The starting design is a 118-residue nanobody modelled against a polyketide cyclase from Terasakiella. Its CDR1, CDR2 and nearby framework surround a target loop, while CDR3 lies across neighbouring strands and a helix.

Target sequence: MYVNSKSLTVNVSAEKLFNFLSTPENLPKWAINYCHSIQKDGDVYRIHGPMGESYFHIKADAQSGVIDMYGGSSKDTLHPFPSRVVTLPDGSAHLTMTCVMMEDLSEDDIKKLEQSFAEEFDMLRQQVTA

Starting nanobody: QVQLQESGGGLVQAGGSLRLSCAASGTTSRIKAMGWYRQAPGKERELVAGINDVGSTSYADSVKSRFTISRDNAKNTVYLQMNSLKPEDTAVYYCAALINFMGGIEYWGQGTQVTVSS

Computed backbone of the complex, before any changes:
């Protein structure tokens, strides 16, 4: 099992960061290693990514800053990707995301994953500060 | 560790066909999706076709009616049948495997050259 939490601090309001992240149509603008395009499909979203089609769903609560993302190959087997946005004392936004995978990851797998997170967080920063 | 080996590239006349193969080895039970990218000189690498662990496929608009991706689970192999080839299809074709649904754990083959002459 792999568990790791990543964080990002950006000099924007938590409201701005939360609204950007909790809007599914923004996914291809920042989650570039996961989503190339996204379309609404009833109560969930269909995404087209690196190796095909999958399903995506968000449960977000603006008051708590919680954004629970879900993804998977089937509407019935979605995997959670939990996150939260908070306001820091200086008024900036701080994001925490937790990645959980049941698989044993090799050292090389972890290196690839960490690099992918860094790329996507850089894109997220660019999008909300532009 | 996942290793990918492409084969089936080569030189073909416009209107012809090629079939690319990508055999996966190593910890293949962890693969969530496989597919093909291509990169022409001076251009960015682009997704051509993909197939996930439940058999759902995706295609680039430029190849949608001409190319078909399929897989043989028993051999851990994906195929790209390329019909009605055009000079614009000339590129290095890379096989890739995705280990996680949220992206980022990708393994790549060495690439195979496809050249379509007019």

Every effect on binding described here is calculated from predicted structures, with nothing measured. Numbering is sequential along each chain, and all mutations are in the binder.

Binder Ala33, Tyr37, Ala96 and Leu98 gather around Met51 of the target loop. Binder Phe101 and Met102 meet target aromatic rings, Ile105 rests against target Met101, Leu105, Asp109 and Leu113, and Arg30 forms a salt bridge with target Asp109.

Trial 1 changes asparagine 52 to glycine and isoleucine 105 to leucine, and the modelled interaction gets far weaker. Asn52 originally hydrogen-bonds to the backbone of target Glu53, and Ile105 covers a largely hydrophobic patch. The mutant cannot be placed reliably, and neither mutation can be singled out.

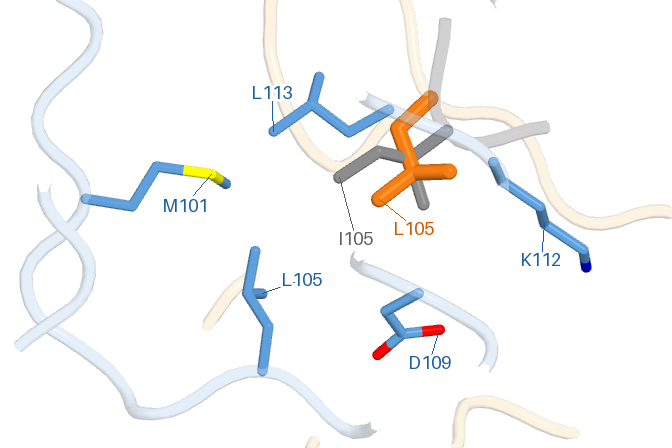
Isoleucine 105 (gray) to leucine (orange) is shown with target Met101, Leu105 and Leu113 (blue). Each close-up shows one of several predicted models, with close polar atoms joined by dashes; only those that persist from model to model count as bonds in the text.

Trial 2, methionine 102 to glutamine with glycine 103 to glutamate, underperforms the starting design in silico. Gln102 keeps methionine's contacts with target Tyr34 and Phe81. Where glycine hardly reaches the target, Glu103 presses against its Met101, Leu113 and Phe117, close to its Glu120. An acid among hydrophobic groups and near a like charge is a plausible cost.

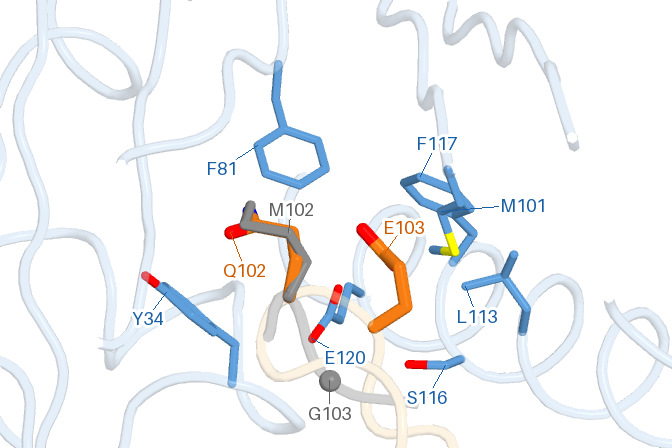
Methionine 102 to glutamine and glycine 103 to glutamate appear with target Tyr34, Phe81, Leu113 and Glu120.

In trial 3, isoleucine 51 to asparagine leaves the modelled interaction about the same and is not kept. A backbone-to-backbone hydrogen bond with target Met51 fades to a marginal contact, suggesting that this bond is dispensable.

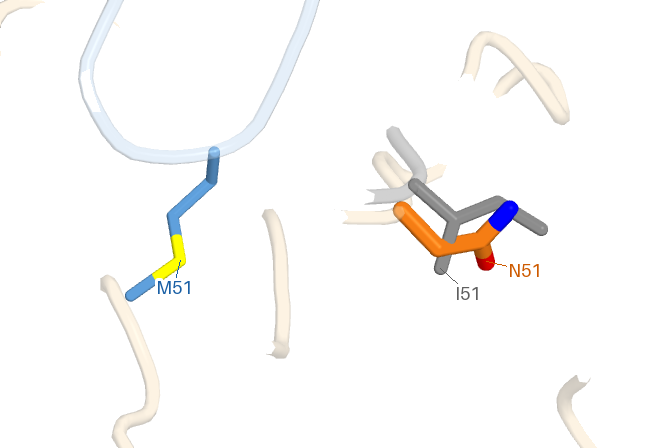
Isoleucine 51 to asparagine is drawn beside target Met51.

With isoleucine 105 to histidine in trial 4, the modelled interaction gets much weaker. No dependable pose emerges, but a polar ring probably suits the patch around target Met101 and Leu113 less well than an aliphatic chain.

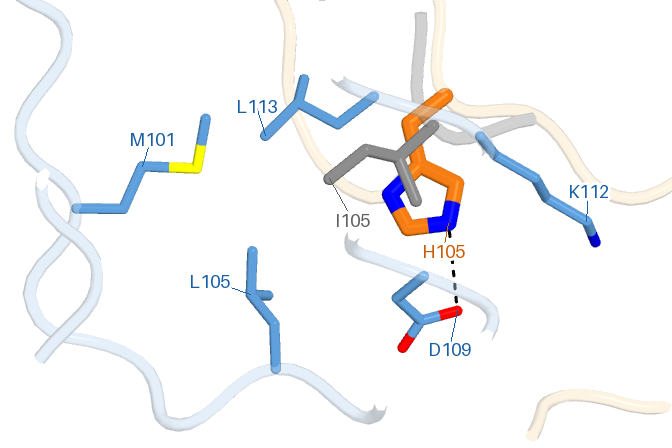
Isoleucine 105 to histidine appears with target Met101, Asp109 and Leu113.

Trial 5 changes glycine 103 to alanine and outperforms the start in silico, becoming the running best. A glancing contact with target Leu113 turns into packing, and binder Phe101 gains target Tyr34 and Ser54. A methyl group seems to fill space against the helix without the charge that glutamate brings.

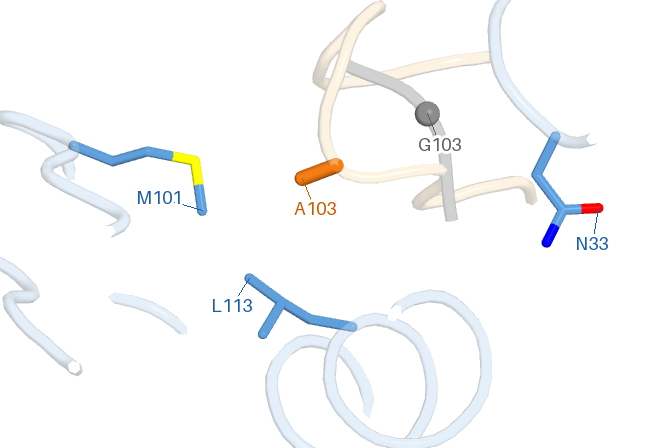
Glycine 103 to alanine is shown with target Asn33, Met101 and Leu113.

Isoleucine 105 to arginine, in trial 6, makes the modelled interaction weaker. Arginine stays on target Lys112 and forms a salt bridge with Glu119, but leaves Met101, Asp109 and Leu113. The ion pair apparently cannot repay the lost packing.

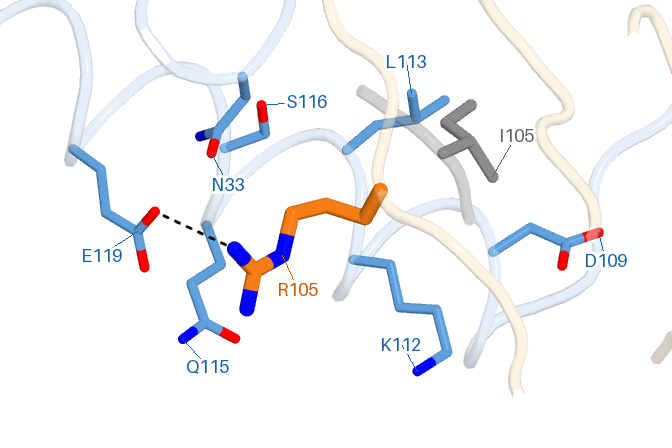
Isoleucine 105 to arginine is drawn with target Lys112, Leu113 and Glu119.

Trial 7 pairs methionine 34 to arginine with glycine 104 to serine and underperforms in silico. Position 34 loses its faint contact with target Met51, while Ser104 packs against target Asn33, which glycine only grazes, and hydrogen-bonds to its backbone. These contacts do not explain the decline.

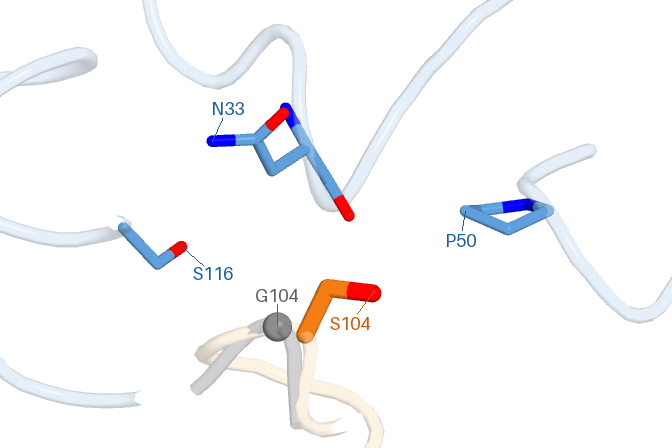
Glycine 104 to serine appears with target Asn33, Pro50 and Ser116.

In trial 8, leucine 98 to asparagine and glycine 104 to glutamine make the modelled interaction stronger, and both are carried forward. Asn98 remains against target Met51, while Gln104 extends along target Leu113, Ser116 and Phe117 and hydrogen-bonds to Glu120. Covering more helix may help, but the pose also shifts, and neither mutation is tested alone.

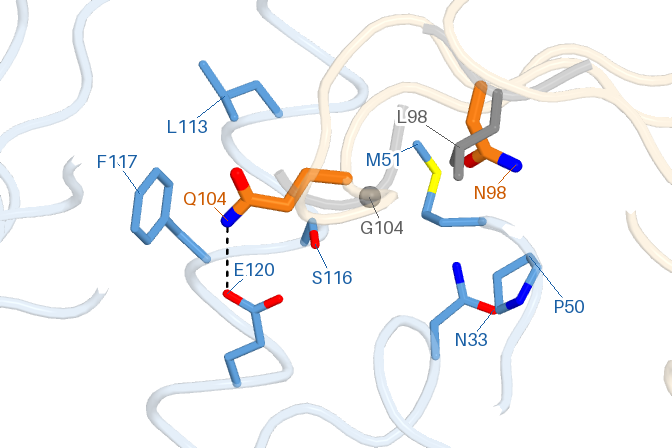
Leucine 98 to asparagine and glycine 104 to glutamine are shown with target Met51, Leu113, Phe117 and Glu120.

Trial 9, asparagine 98 to aspartate with glutamate 106 to phenylalanine, underperforms the running best in silico. Asp98 still touches target Met51, now bringing a charge to a nonpolar neighbour. Position 106 trades its backbone hydrogen bond to target Lys112 for packing against Pro50 and Met51. Either could be the cost.

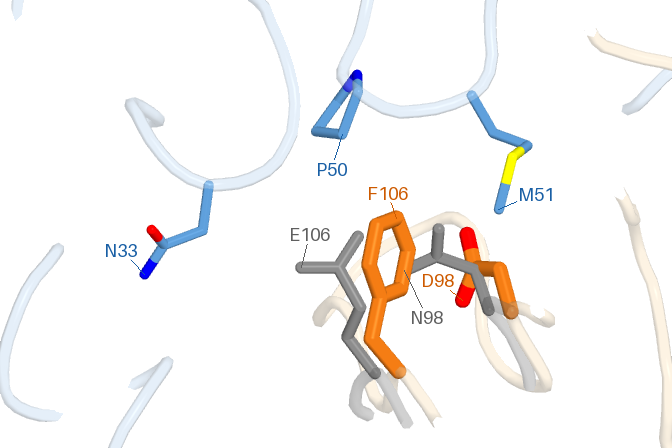
Asparagine 98 to aspartate and glutamate 106 to phenylalanine appear with target Pro50 and Met51.

When trial 10 changes asparagine 52 to tryptophan and glutamine 104 to tryptophan, the modelled interaction gets far weaker. Trp52 keeps a hydrogen bond to the target backbone at Glu53 and reaches Ser54 and Ser73, but loses the bond at Met51. Trp104 abandons the helix for target Asn33 and Pro50. The binder shifts, perhaps to accommodate the bulk.

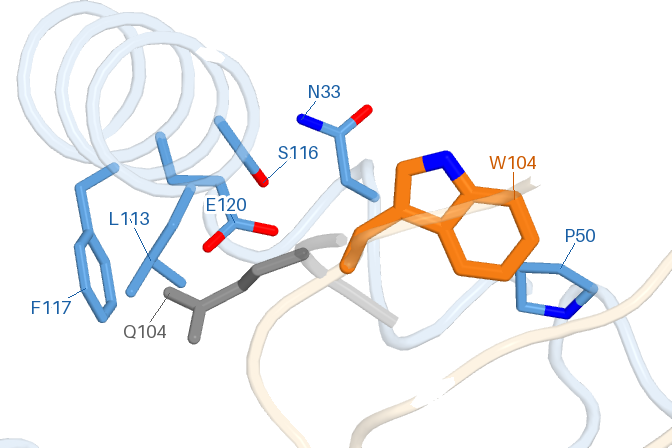
Glutamine 104 to tryptophan is drawn with target Asn33, Pro50, Leu113 and Glu120.

Trial 11 combines glycine 50 to isoleucine with serine 56 to glycine and outperforms in silico, so both join the running best. Ile50 packs along target Pro50, Met51 and Gly52, a loop that glycine only brushes, while position 56 stays peripheral. Binder Thr57 and Asn98 gain hydrogen bonds to the target backbone, though Gln104 loses its bond to target Glu120. A snugger fit around the loop is the likely benefit, although the mutations are not separated.

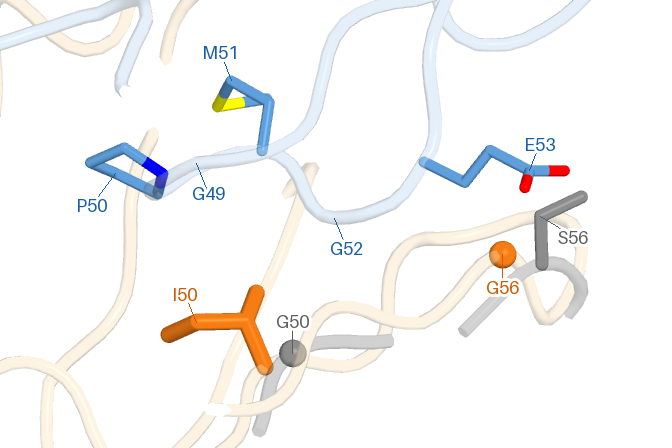
Glycine 50 to isoleucine and serine 56 to glycine are shown along target Gly49 through Glu53.

In trial 12, isoleucine 31 to tyrosine and phenylalanine 101 to isoleucine weaken the modelled interaction. Neither residue at 31 makes lasting contact with the target. Ile101 keeps target His79 but loses Gly71, and binder Leu47 comes away from target His36, Gly49 and Pro50, which suggests an indirect effect.

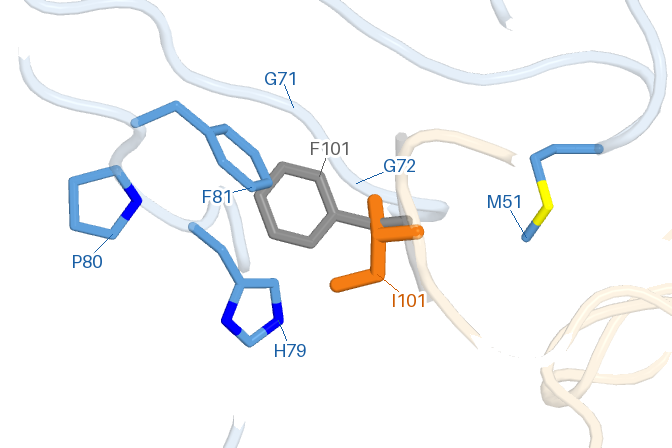
Phenylalanine 101 to isoleucine appears with target Gly71, His79 and Phe81.

Trial 13 makes glutamate 106 to phenylalanine alone, and it underperforms in silico. The backbone hydrogen bond to target Lys112 survives and the ring reaches target Pro50. However, binder Asn98 loses its bond to that proline and Gln104 leaves target Leu113, so the ring may unsettle its neighbours.

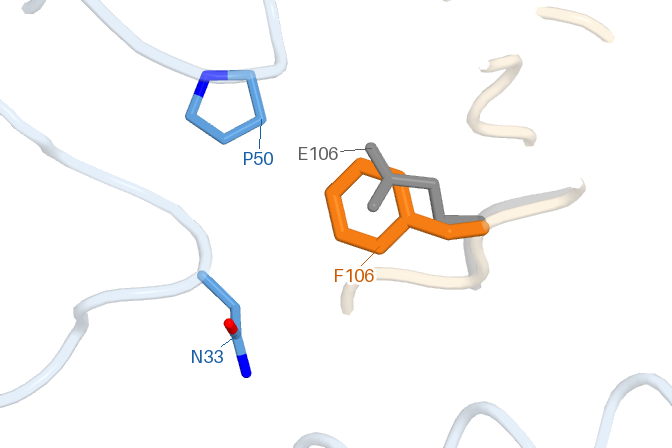
Glutamate 106 to phenylalanine is drawn with target Asn33 and Pro50.

With threonine 57 to tyrosine and serine 58 to arginine in trial 14, the modelled interaction gets weaker. Position 57 retains its backbone pairing with target Glu53. Arg58 hydrogen-bonds to target His36 in place of serine's bond to the Gly49 backbone. Binder Leu47 again loses its packing, possibly displaced by the long arginine.

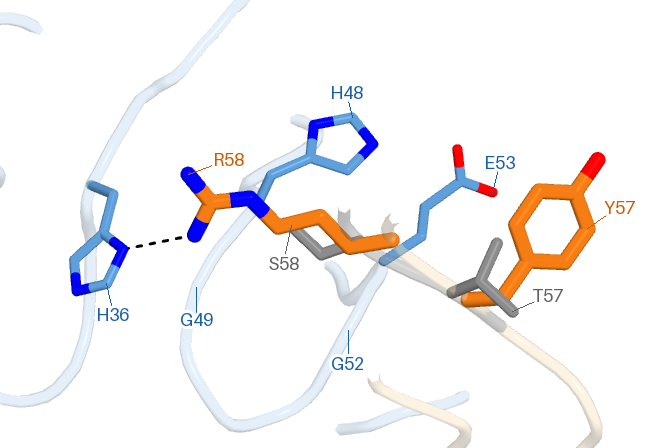
Threonine 57 to tyrosine and serine 58 to arginine appear with target His36, His48, Gly49 and Glu53.

Trial 15, asparagine 98 to aspartate alone, underperforms by a wide margin in silico. Contact with target Met51 persists, but the hydrogen bond to the Pro50 backbone disappears, as does binder Arg30's salt bridge. Aspartate cannot donate a hydrogen bond to a carbonyl. Since leucine also lacks a donor and is accommodated earlier, burying a charge is probably part of the penalty.

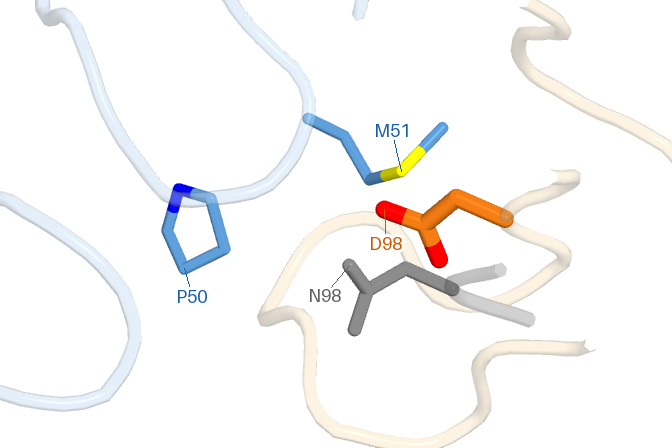
Asparagine 98 to aspartate is shown beside target Pro50 and Met51.

Trial 16 changes alanine 33 to serine and threonine 57 to isoleucine, performing about level with the running best in silico; neither is kept. Both positions retain their contacts, while Ser33 adds a hydrogen bond to the backbone of target Pro50 and Ile57's backbone adds one to target His48. Binder Asn98 loses its own bond to that proline, so gains and losses may cancel.

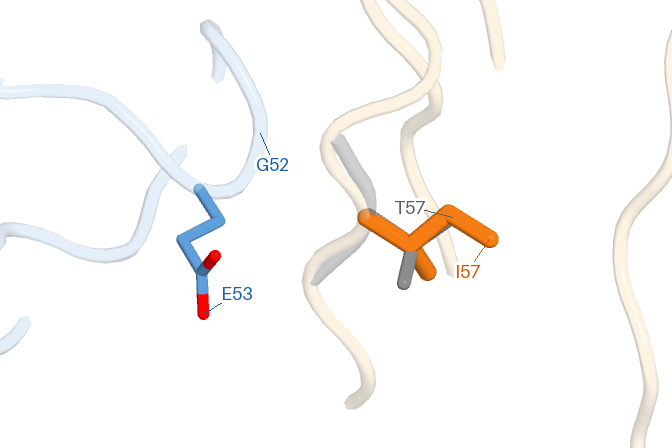
Threonine 57 to isoleucine appears with target Gly52 and Glu53.

In trial 17, phenylalanine 101 to isoleucine leaves the modelled interaction essentially unchanged and is not adopted. Isoleucine holds target His79 and exchanges Gly71 for Phe81, so the ring seems unnecessary. The decline in trial 12 therefore probably involves binder Tyr31, alone or in combination.

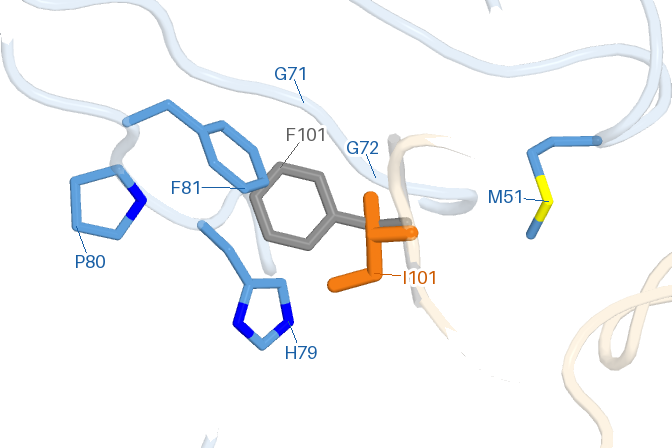
Phenylalanine 101 to isoleucine is drawn with target Gly71, His79 and Phe81.

The best design overall comes from trial 11 and carries Ile50, Gly56, Asn98, Ala103 and Gln104. Its interface is confidently predicted, and its modelled interaction is far stronger than the starting design's.

Final nanobody: QVQLQESGGGLVQAGGSLRLSCAASGTTSRIKAMGWYRQAPGKERELVAIINDVGGTSYADSVKSRFTISRDNAKNTVYLQMNSLKPEDTAVYYCAANINFMAQIEYWGQGTQVTVSS

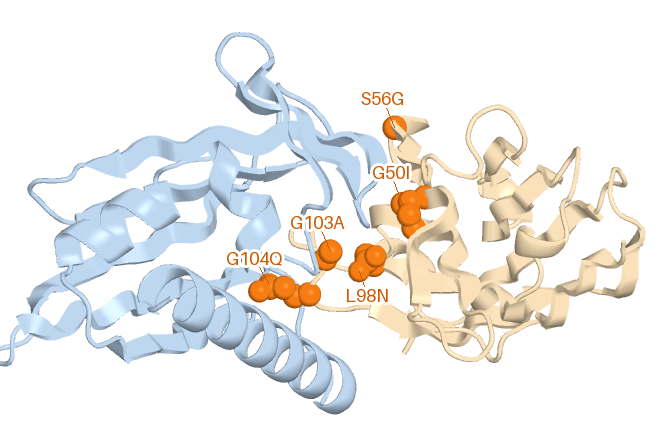
The final complex shows the target in pale blue and the binder in pale orange, with mutated side chains as orange spheres.

The predictions favor a binder that fits closely around the target's Pro50–Met51 loop while covering the helix at Leu113. At the loop, they favor aliphatic bulk at binder position 50 and a neutral hydrogen-bond donor at 98, both introduced alongside other mutations, with compact Asn52 and Ser58 bonding to the target backbone. Toward the helix, they favor small, nonpolar alanine at 103, glutamine at 104 and isoleucine at 105. Position 101 accepts either phenylalanine or isoleucine.

The clearest things to avoid in these models are aspartate at 98, histidine or arginine at 105, and phenylalanine at 106. Glutamate at 103, arginine at 58, tyrosine at 31 and tryptophan at 52 or 104 are also suspect, though seen only in paired mutations. A new contact is not enough to improve predicted binding, and it should be weighed against the packing it displaces.